# Side-chain edits at a nanobody interface with a Microcystis protein

The starting design is a 122-residue nanobody modelled against an Immunity protein 40 domain-containing protein from Microcystis, possibly just one domain of it. All structures and binding effects here are inferred by computation, not observed in experiments.

Target sequence: MLKEQQLFDLYSSYGFTQGEELYLPISHSLNFLQDCQQNELAIIGIEGFIYENGEIIPQLDLIADFSSISTSDWQNYQNICNSAAKNFLLSVNIKDKSMVFNFVILSRYEWENSIYSRFK

Starting nanobody: QVQLQESGGGLVQAGGSLRLSCAASGNIISRATAGWYRQAPGKEREFVAGIKPNGGTAYADSVKGRFTISRDNAKNTVYLQMNSLKPEDTAVYYCAVRYIQSGGSAKLLEYWGQGTQVTVSS

In silico complex, binder last:
């Protein structure tokens, strides 16, 4: 079972890091999502960017937030979030090879100790 | 950076009511999941009530039916209406918000207020 930081470290070579944030191209983002599912991690947010000439250019139409879904069960929370994240990534029209994505994730432990687990 | 300011605390007799307010310095309440927490002396901080962006709410069992969380997006403020107050409701009440920042890099941000004292006398 990989922790969040171990997973980010594993993926650092398949994209890049700026500040403390990891950015991944679409193919590695889909693999990252699969690894989150296998390691009790939920993707709760995604933002898409164009990366050109050393600049990270936000794409405001490529923003997703799944954090506020209502379930009382971690497995349902993880499954709904990661399924929505997969659908979001598959819906992106990749016309630009420079497109990269950044993710917000929660572990099971973080979710259980958060306000998000209080909603049913 | 968002700052939260609680107000509306004070001394009240048992059976009385108070309304707490939590005003945010940024325009973030409409997209935040907001909560009220309380901490009595010598005890751990405990969840009281929460509200999601879509309006869904949650309450601790000890306050259900007596407390109501709400928000006003135009005023960027979250409220806690506290009715039928009991001495065991005596605590410092804190508001907290969580939201996903976007438009530069997605981050989960969390901010807490400084707290407001509520004292319920018998």

Numbering is sequential along each chain and follows no antibody scheme.

The nanobody's CDR3 loop lies across the target's strands. Its G103 and A106 form backbone hydrogen bonds to target E47, with A106 also bonding to target N102, while its I100 and L108 rest against target I44. Binder T33, F47, A58 and R98 gather around target I115, Y116, R118 and F119, a mostly helical patch. In CDR2, K52 hydrogen-bonds to a target loop at S68 and S70.

## CDR3 and the target strands

The first mutant changes G to R at position 104, where the glycine grazes target Y23, E47, F49 and P58. Predicted affinity increases. The arginine only brushes Y23, E47 and F49, so contacts do not explain the gain, although attraction to the acidic E47 is possible. This mutant becomes the working design.

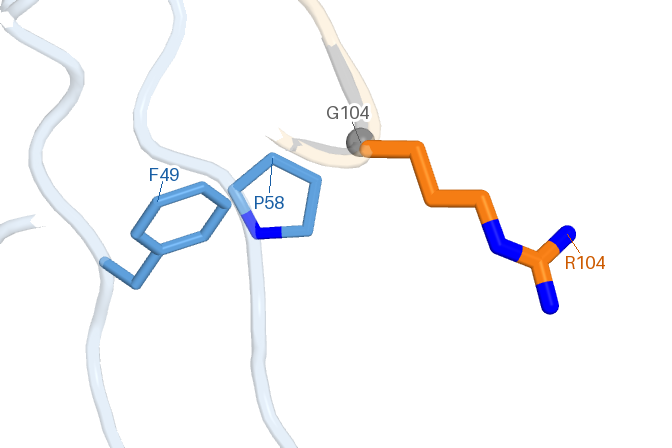
G to R at position 104, with the old side chain gray, the new one orange, and target F49 and P58 blue. Only one of the repeated predictions is pictured each time, with dashes for its possible hydrogen bonds; only those that persist from model to model count as bonds in the text.

Next come S to P at position 105 and A to P at position 106. The serine lies against target E21, and the alanine backbone bonds to target N102. The pair is predicted to weaken binding greatly and is dropped. Binder P105 still meets E21, while P106 trades the hydrogen bond for packing against target E47, F49, N102 and V104. Binder R104 gains packing and a hydrogen bond with target I56. These changes do not clearly account for so large a loss.

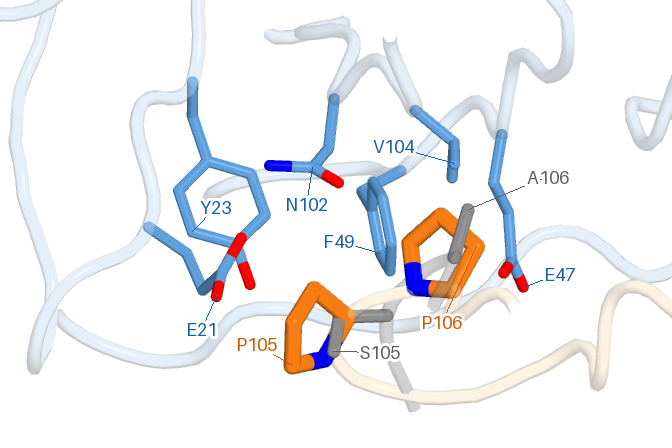
S to P at position 105 and A to P at position 106, with target E21, Y23, E47, F49, N102 and V104.

## Around the helical patch

One mutant combines G to M at position 56 with L to I at position 108. The glycine skims target F119, and the leucine contacts target Y116. It is a far poorer predicted binder than the working design. No reliable bound arrangement emerges, so crowding by methionine cannot be distinguished from a poor fit of the β-branched isoleucine.

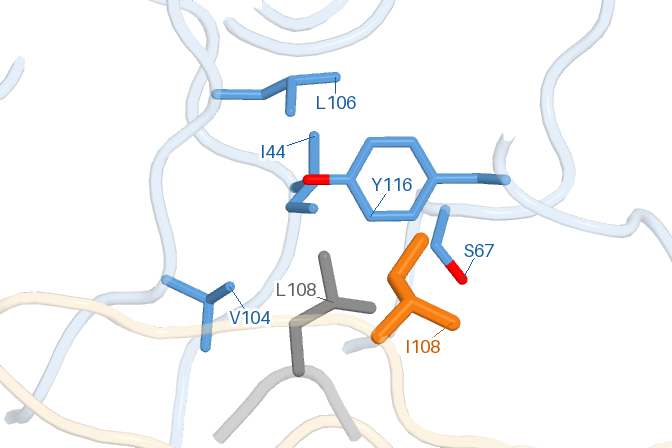
L to I at position 108, with target I44, S67, V104, L106 and Y116.

Another pairs G to S at position 50 with R to K at position 98. The glycine lightly touches target I115 and F119, and the arginine lies against target Y116. Predicted affinity decreases sharply, and the nanobody's placement becomes uncertain. Position 50 may lack room, or lysine may cover the tyrosine ring less well than arginine's flat guanidinium group.

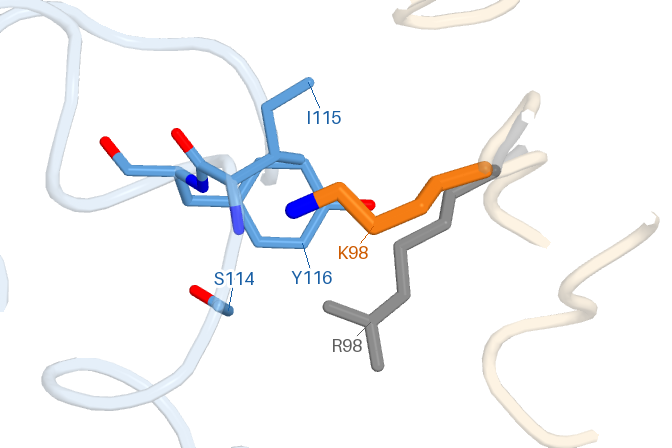
R to K at position 98, overlaid on the working design's pose, with target S114, I115 and Y116.

The edits T to V at position 57 and R to I at position 98 replace a threonine that grazes target F119 and the arginine on target Y116. They are predicted to impair binding. Both new residues keep those contacts, but binder A106 loses its backbone bond to target N102, which suggests a shift in CDR3.

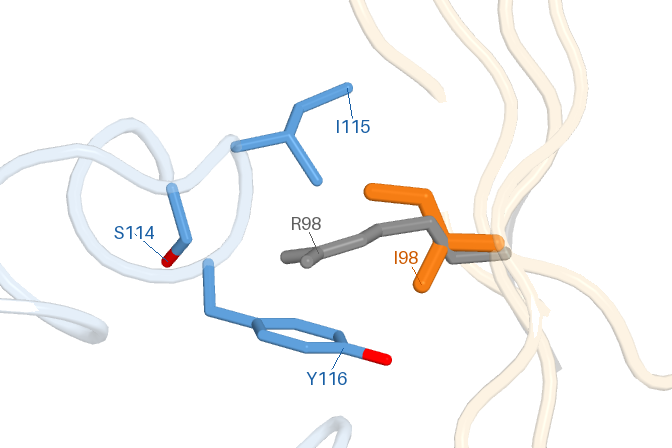
R to I at position 98, with target S114, I115 and Y116.

A single edit, G to L at position 50, replaces the glycine beside target I115 and F119. It is predicted to weaken binding severely, leaving no dependable model of the complex. Although these neighbors are hydrophobic, there is probably too little space for leucine.

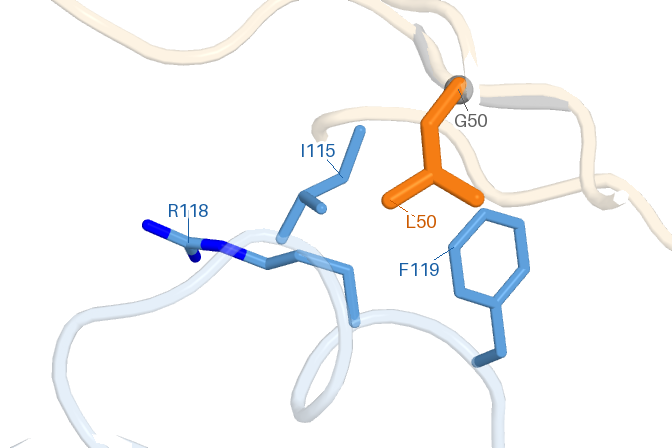
G to L at position 50, overlaid on the working design's pose, with target I115, R118 and F119.

## CDR2 and CDR3 across the site

The next mutant carries K to Y at position 52 and K to N at position 107. Binder K52 bonds to target S70 and the S68 backbone and touches F119, while binder K107 forms a salt bridge with target E21. Predicted affinity decreases steeply, and new contacts cannot be assigned. Loss of the charge pair or a misfit of tyrosine could be responsible.

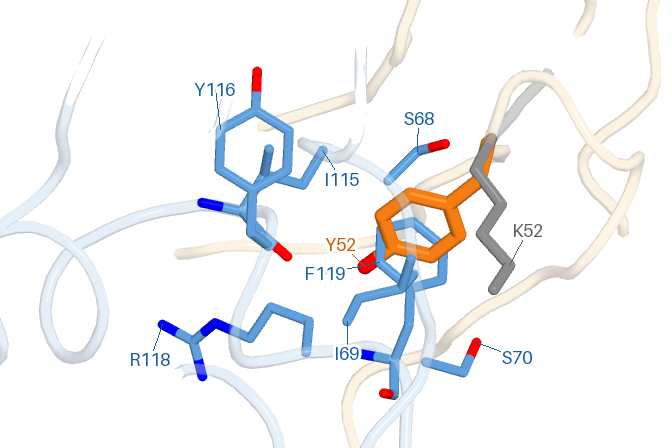
K to Y at position 52, overlaid on the working design's pose, with target residues including S68, I69, S70 and F119.

K to Y at position 52 then appears with G to I at position 56, replacing the same loop-bound lysine and the glycine near target F119. The result is a much poorer predicted binder with no well-defined placement. Each position has now taken a bulky residue in two unfavorable mutants, which suggests crowding, but neither edit is isolated.

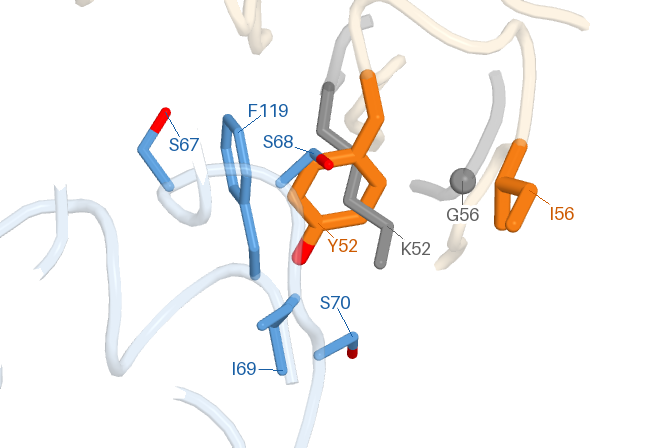
K to Y at position 52 and G to I at position 56, with target S67, S68, I69, S70 and F119.

A to Q at position 58 accompanies L to F at position 108. The alanine sits against target R118 and F119, and the leucine against target Y116. Together the edits are predicted to impair binding greatly. The complex cannot be modelled with confidence, and either larger side chain may overfill its space.

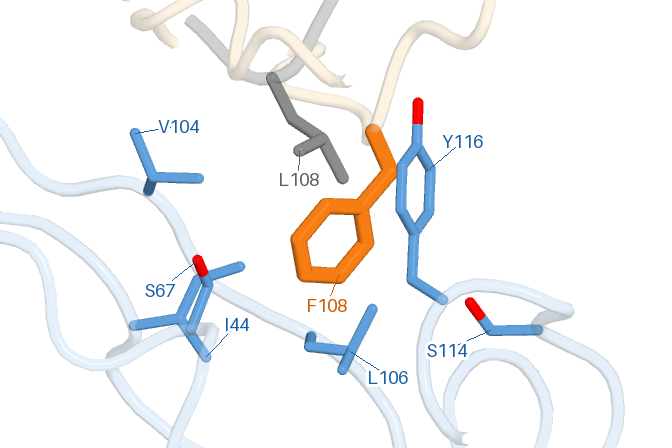
L to F at position 108, with target I44, S67, V104, L106, S114 and Y116.

Within CDR3, I to K at position 100 is combined with G to V at position 103. The isoleucine contacts target I44 and D65, and the glycine backbone bonds to target E47. Predicted affinity decreases by a wide margin, and the bound geometry is unresolved. Lysine may bury a charge against I44, or valine may disfavor a backbone shape that glycine allows.

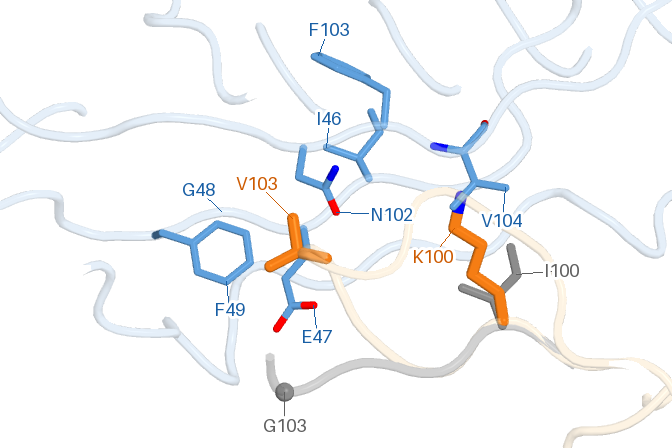
I to K at position 100 and G to V at position 103, overlaid on the working design's pose, with target residues including E47, F49, N102 and V104.

P to R at position 53 alters a proline that just reaches target S68. This is predicted to weaken binding drastically, and no trustworthy pose is found. Given how little the proline touches, its value may lie in shaping CDR2.

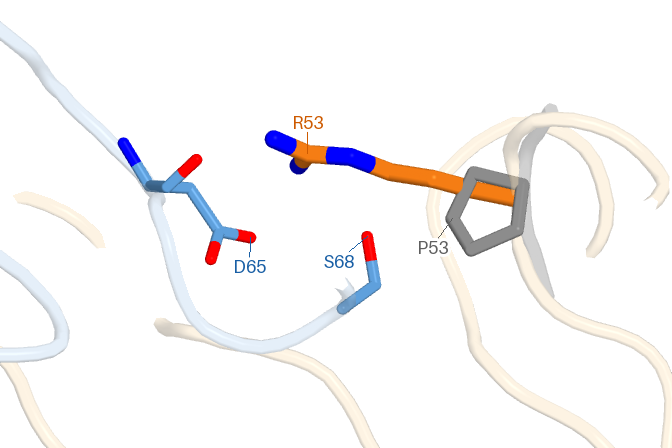
P to R at position 53, overlaid on the working design's pose, with target D65 and S68.

G to D at position 50 again replaces the glycine near target I115 and F119. The mutant is a far poorer predicted binder and cannot be placed reliably. Since hydrophobic leucine fares similarly, limited space is a likelier explanation than charge alone. The working design still carries only the edit at position 104.

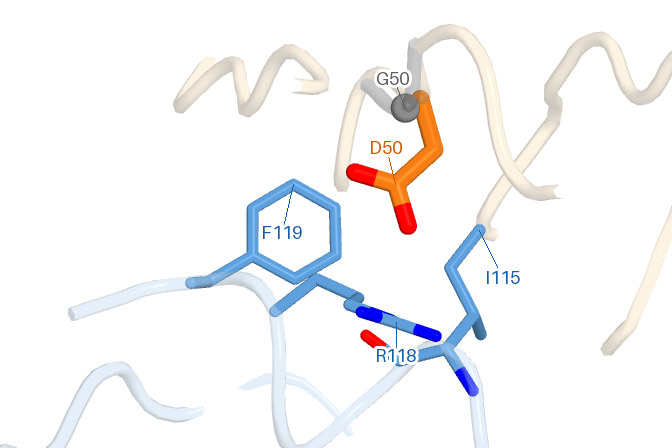
G to D at position 50, overlaid on the working design's pose, with target I115, R118 and F119.

## The strand surface and adjoining loop

S to F at position 102 and S to P at position 105 replace serines that contact target I63 and E21, respectively. The pair is predicted to strengthen binding, and both edits enter the working design. Binder F102 spreads over target E47, I63, A64 and D65, and binder P105 nestles against target E21, Y23, F49 and N102. Binder I100 shifts from target D65 to S67 and V104, and the packing of binder K52 moves from target S68 to S70. Broader nonpolar coverage of the strands probably helps, though neither edit can be credited alone.

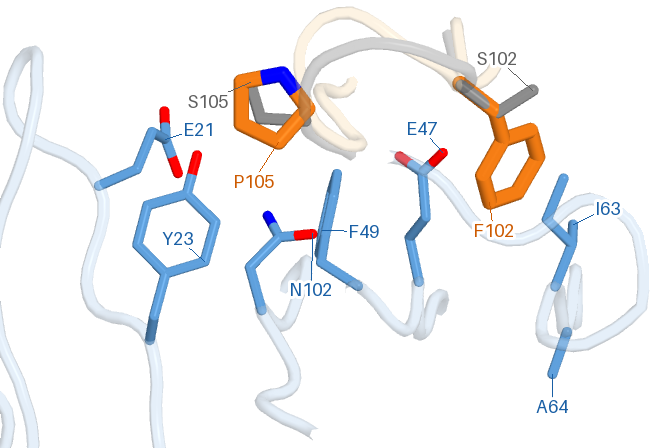
S to F at position 102 and S to P at position 105, with target E21, Y23, E47, F49, I63, A64 and N102.

K to H at position 52 replaces the lysine that bonds to target S68 and S70 and leans on S70 and F119. It is predicted to improve binding and is kept. Histidine bonds instead to the backbone of target I69 and fits against S68, I69, Y116 and F119. Binder P53 settles onto target S68, and binder I100 returns from target S67 to D65. The compact ring seems to combine packing with hydrogen bonding in a space where tyrosine may be too large.

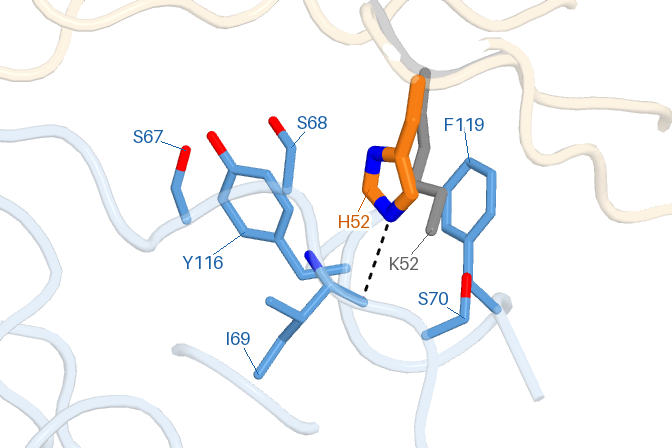
K to H at position 52, with target S67, S68, I69, S70, Y116 and F119.

A to P at position 106, now made alone, replaces the alanine whose backbone bonds to target E47 and N102. Predicted affinity is essentially unchanged, and the working design keeps alanine. Proline, which has no backbone NH, packs against target E47, N102 and V104, while binder P105 loses its packing with target F49 and N102. Gains and losses may cancel. Why the same adjacent prolines fare so poorly in the earlier background remains unexplained.

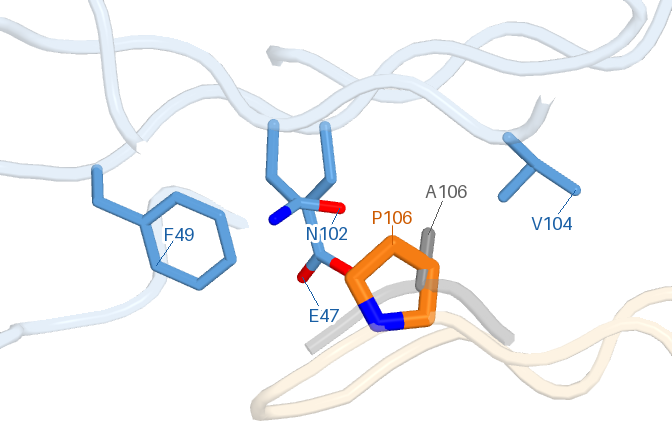
A to P at position 106, with target E47, F49, N102 and V104.

## The whole interface

The best design carries K to H at position 52, S to F at position 102, G to R at position 104 and S to P at position 105. It is a far better predicted binder than the starting design, and its interface is modelled with confidence.

Final nanobody: QVQLQESGGGLVQAGGSLRLSCAASGNIISRATAGWYRQAPGKEREFVAGIHPNGGTAYADSVKGRFTISRDNAKNTVYLQMNSLKPEDTAVYYCAVRYIQFGRPAKLLEYWGQGTQVTVSS

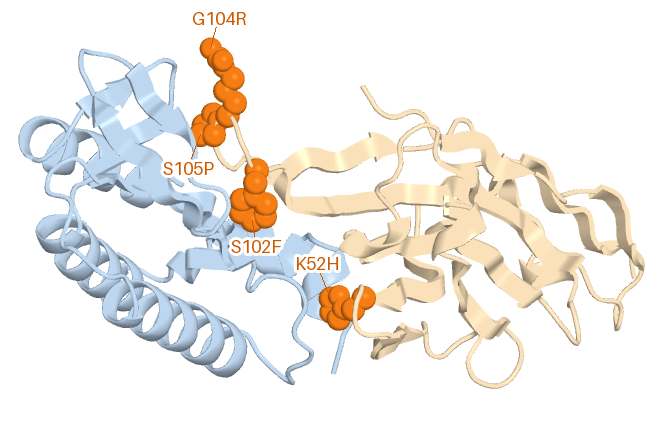
The final complex, with the target pale blue, the binder pale orange, and side chains that differ from the start as orange spheres.

On the target's strands, the predictions favor a CDR3 with broad nonpolar contact: aromatic F102 together with P105, flanked by aliphatic I100 and L108. Binder G103 and A106 supply backbone hydrogen bonds, although proline is tolerated at 106 in the final background. Arginine is preferred to glycine at 104 despite little direct contact. At the target's loop, the predictions favor a compact, hydrogen-bonding histidine at binder position 52, with proline retained at 53. Binder T33, F47, A58 and R98 hold the helical patch.

The clearest things to avoid are a side chain at binder position 50 and arginine at 53. Tyrosine at 52, added bulk at 56 or 58, and the replacements tried at 57, 98, 100, 103, 107 and 108 are disfavored less certainly, because each appears only alongside another edit.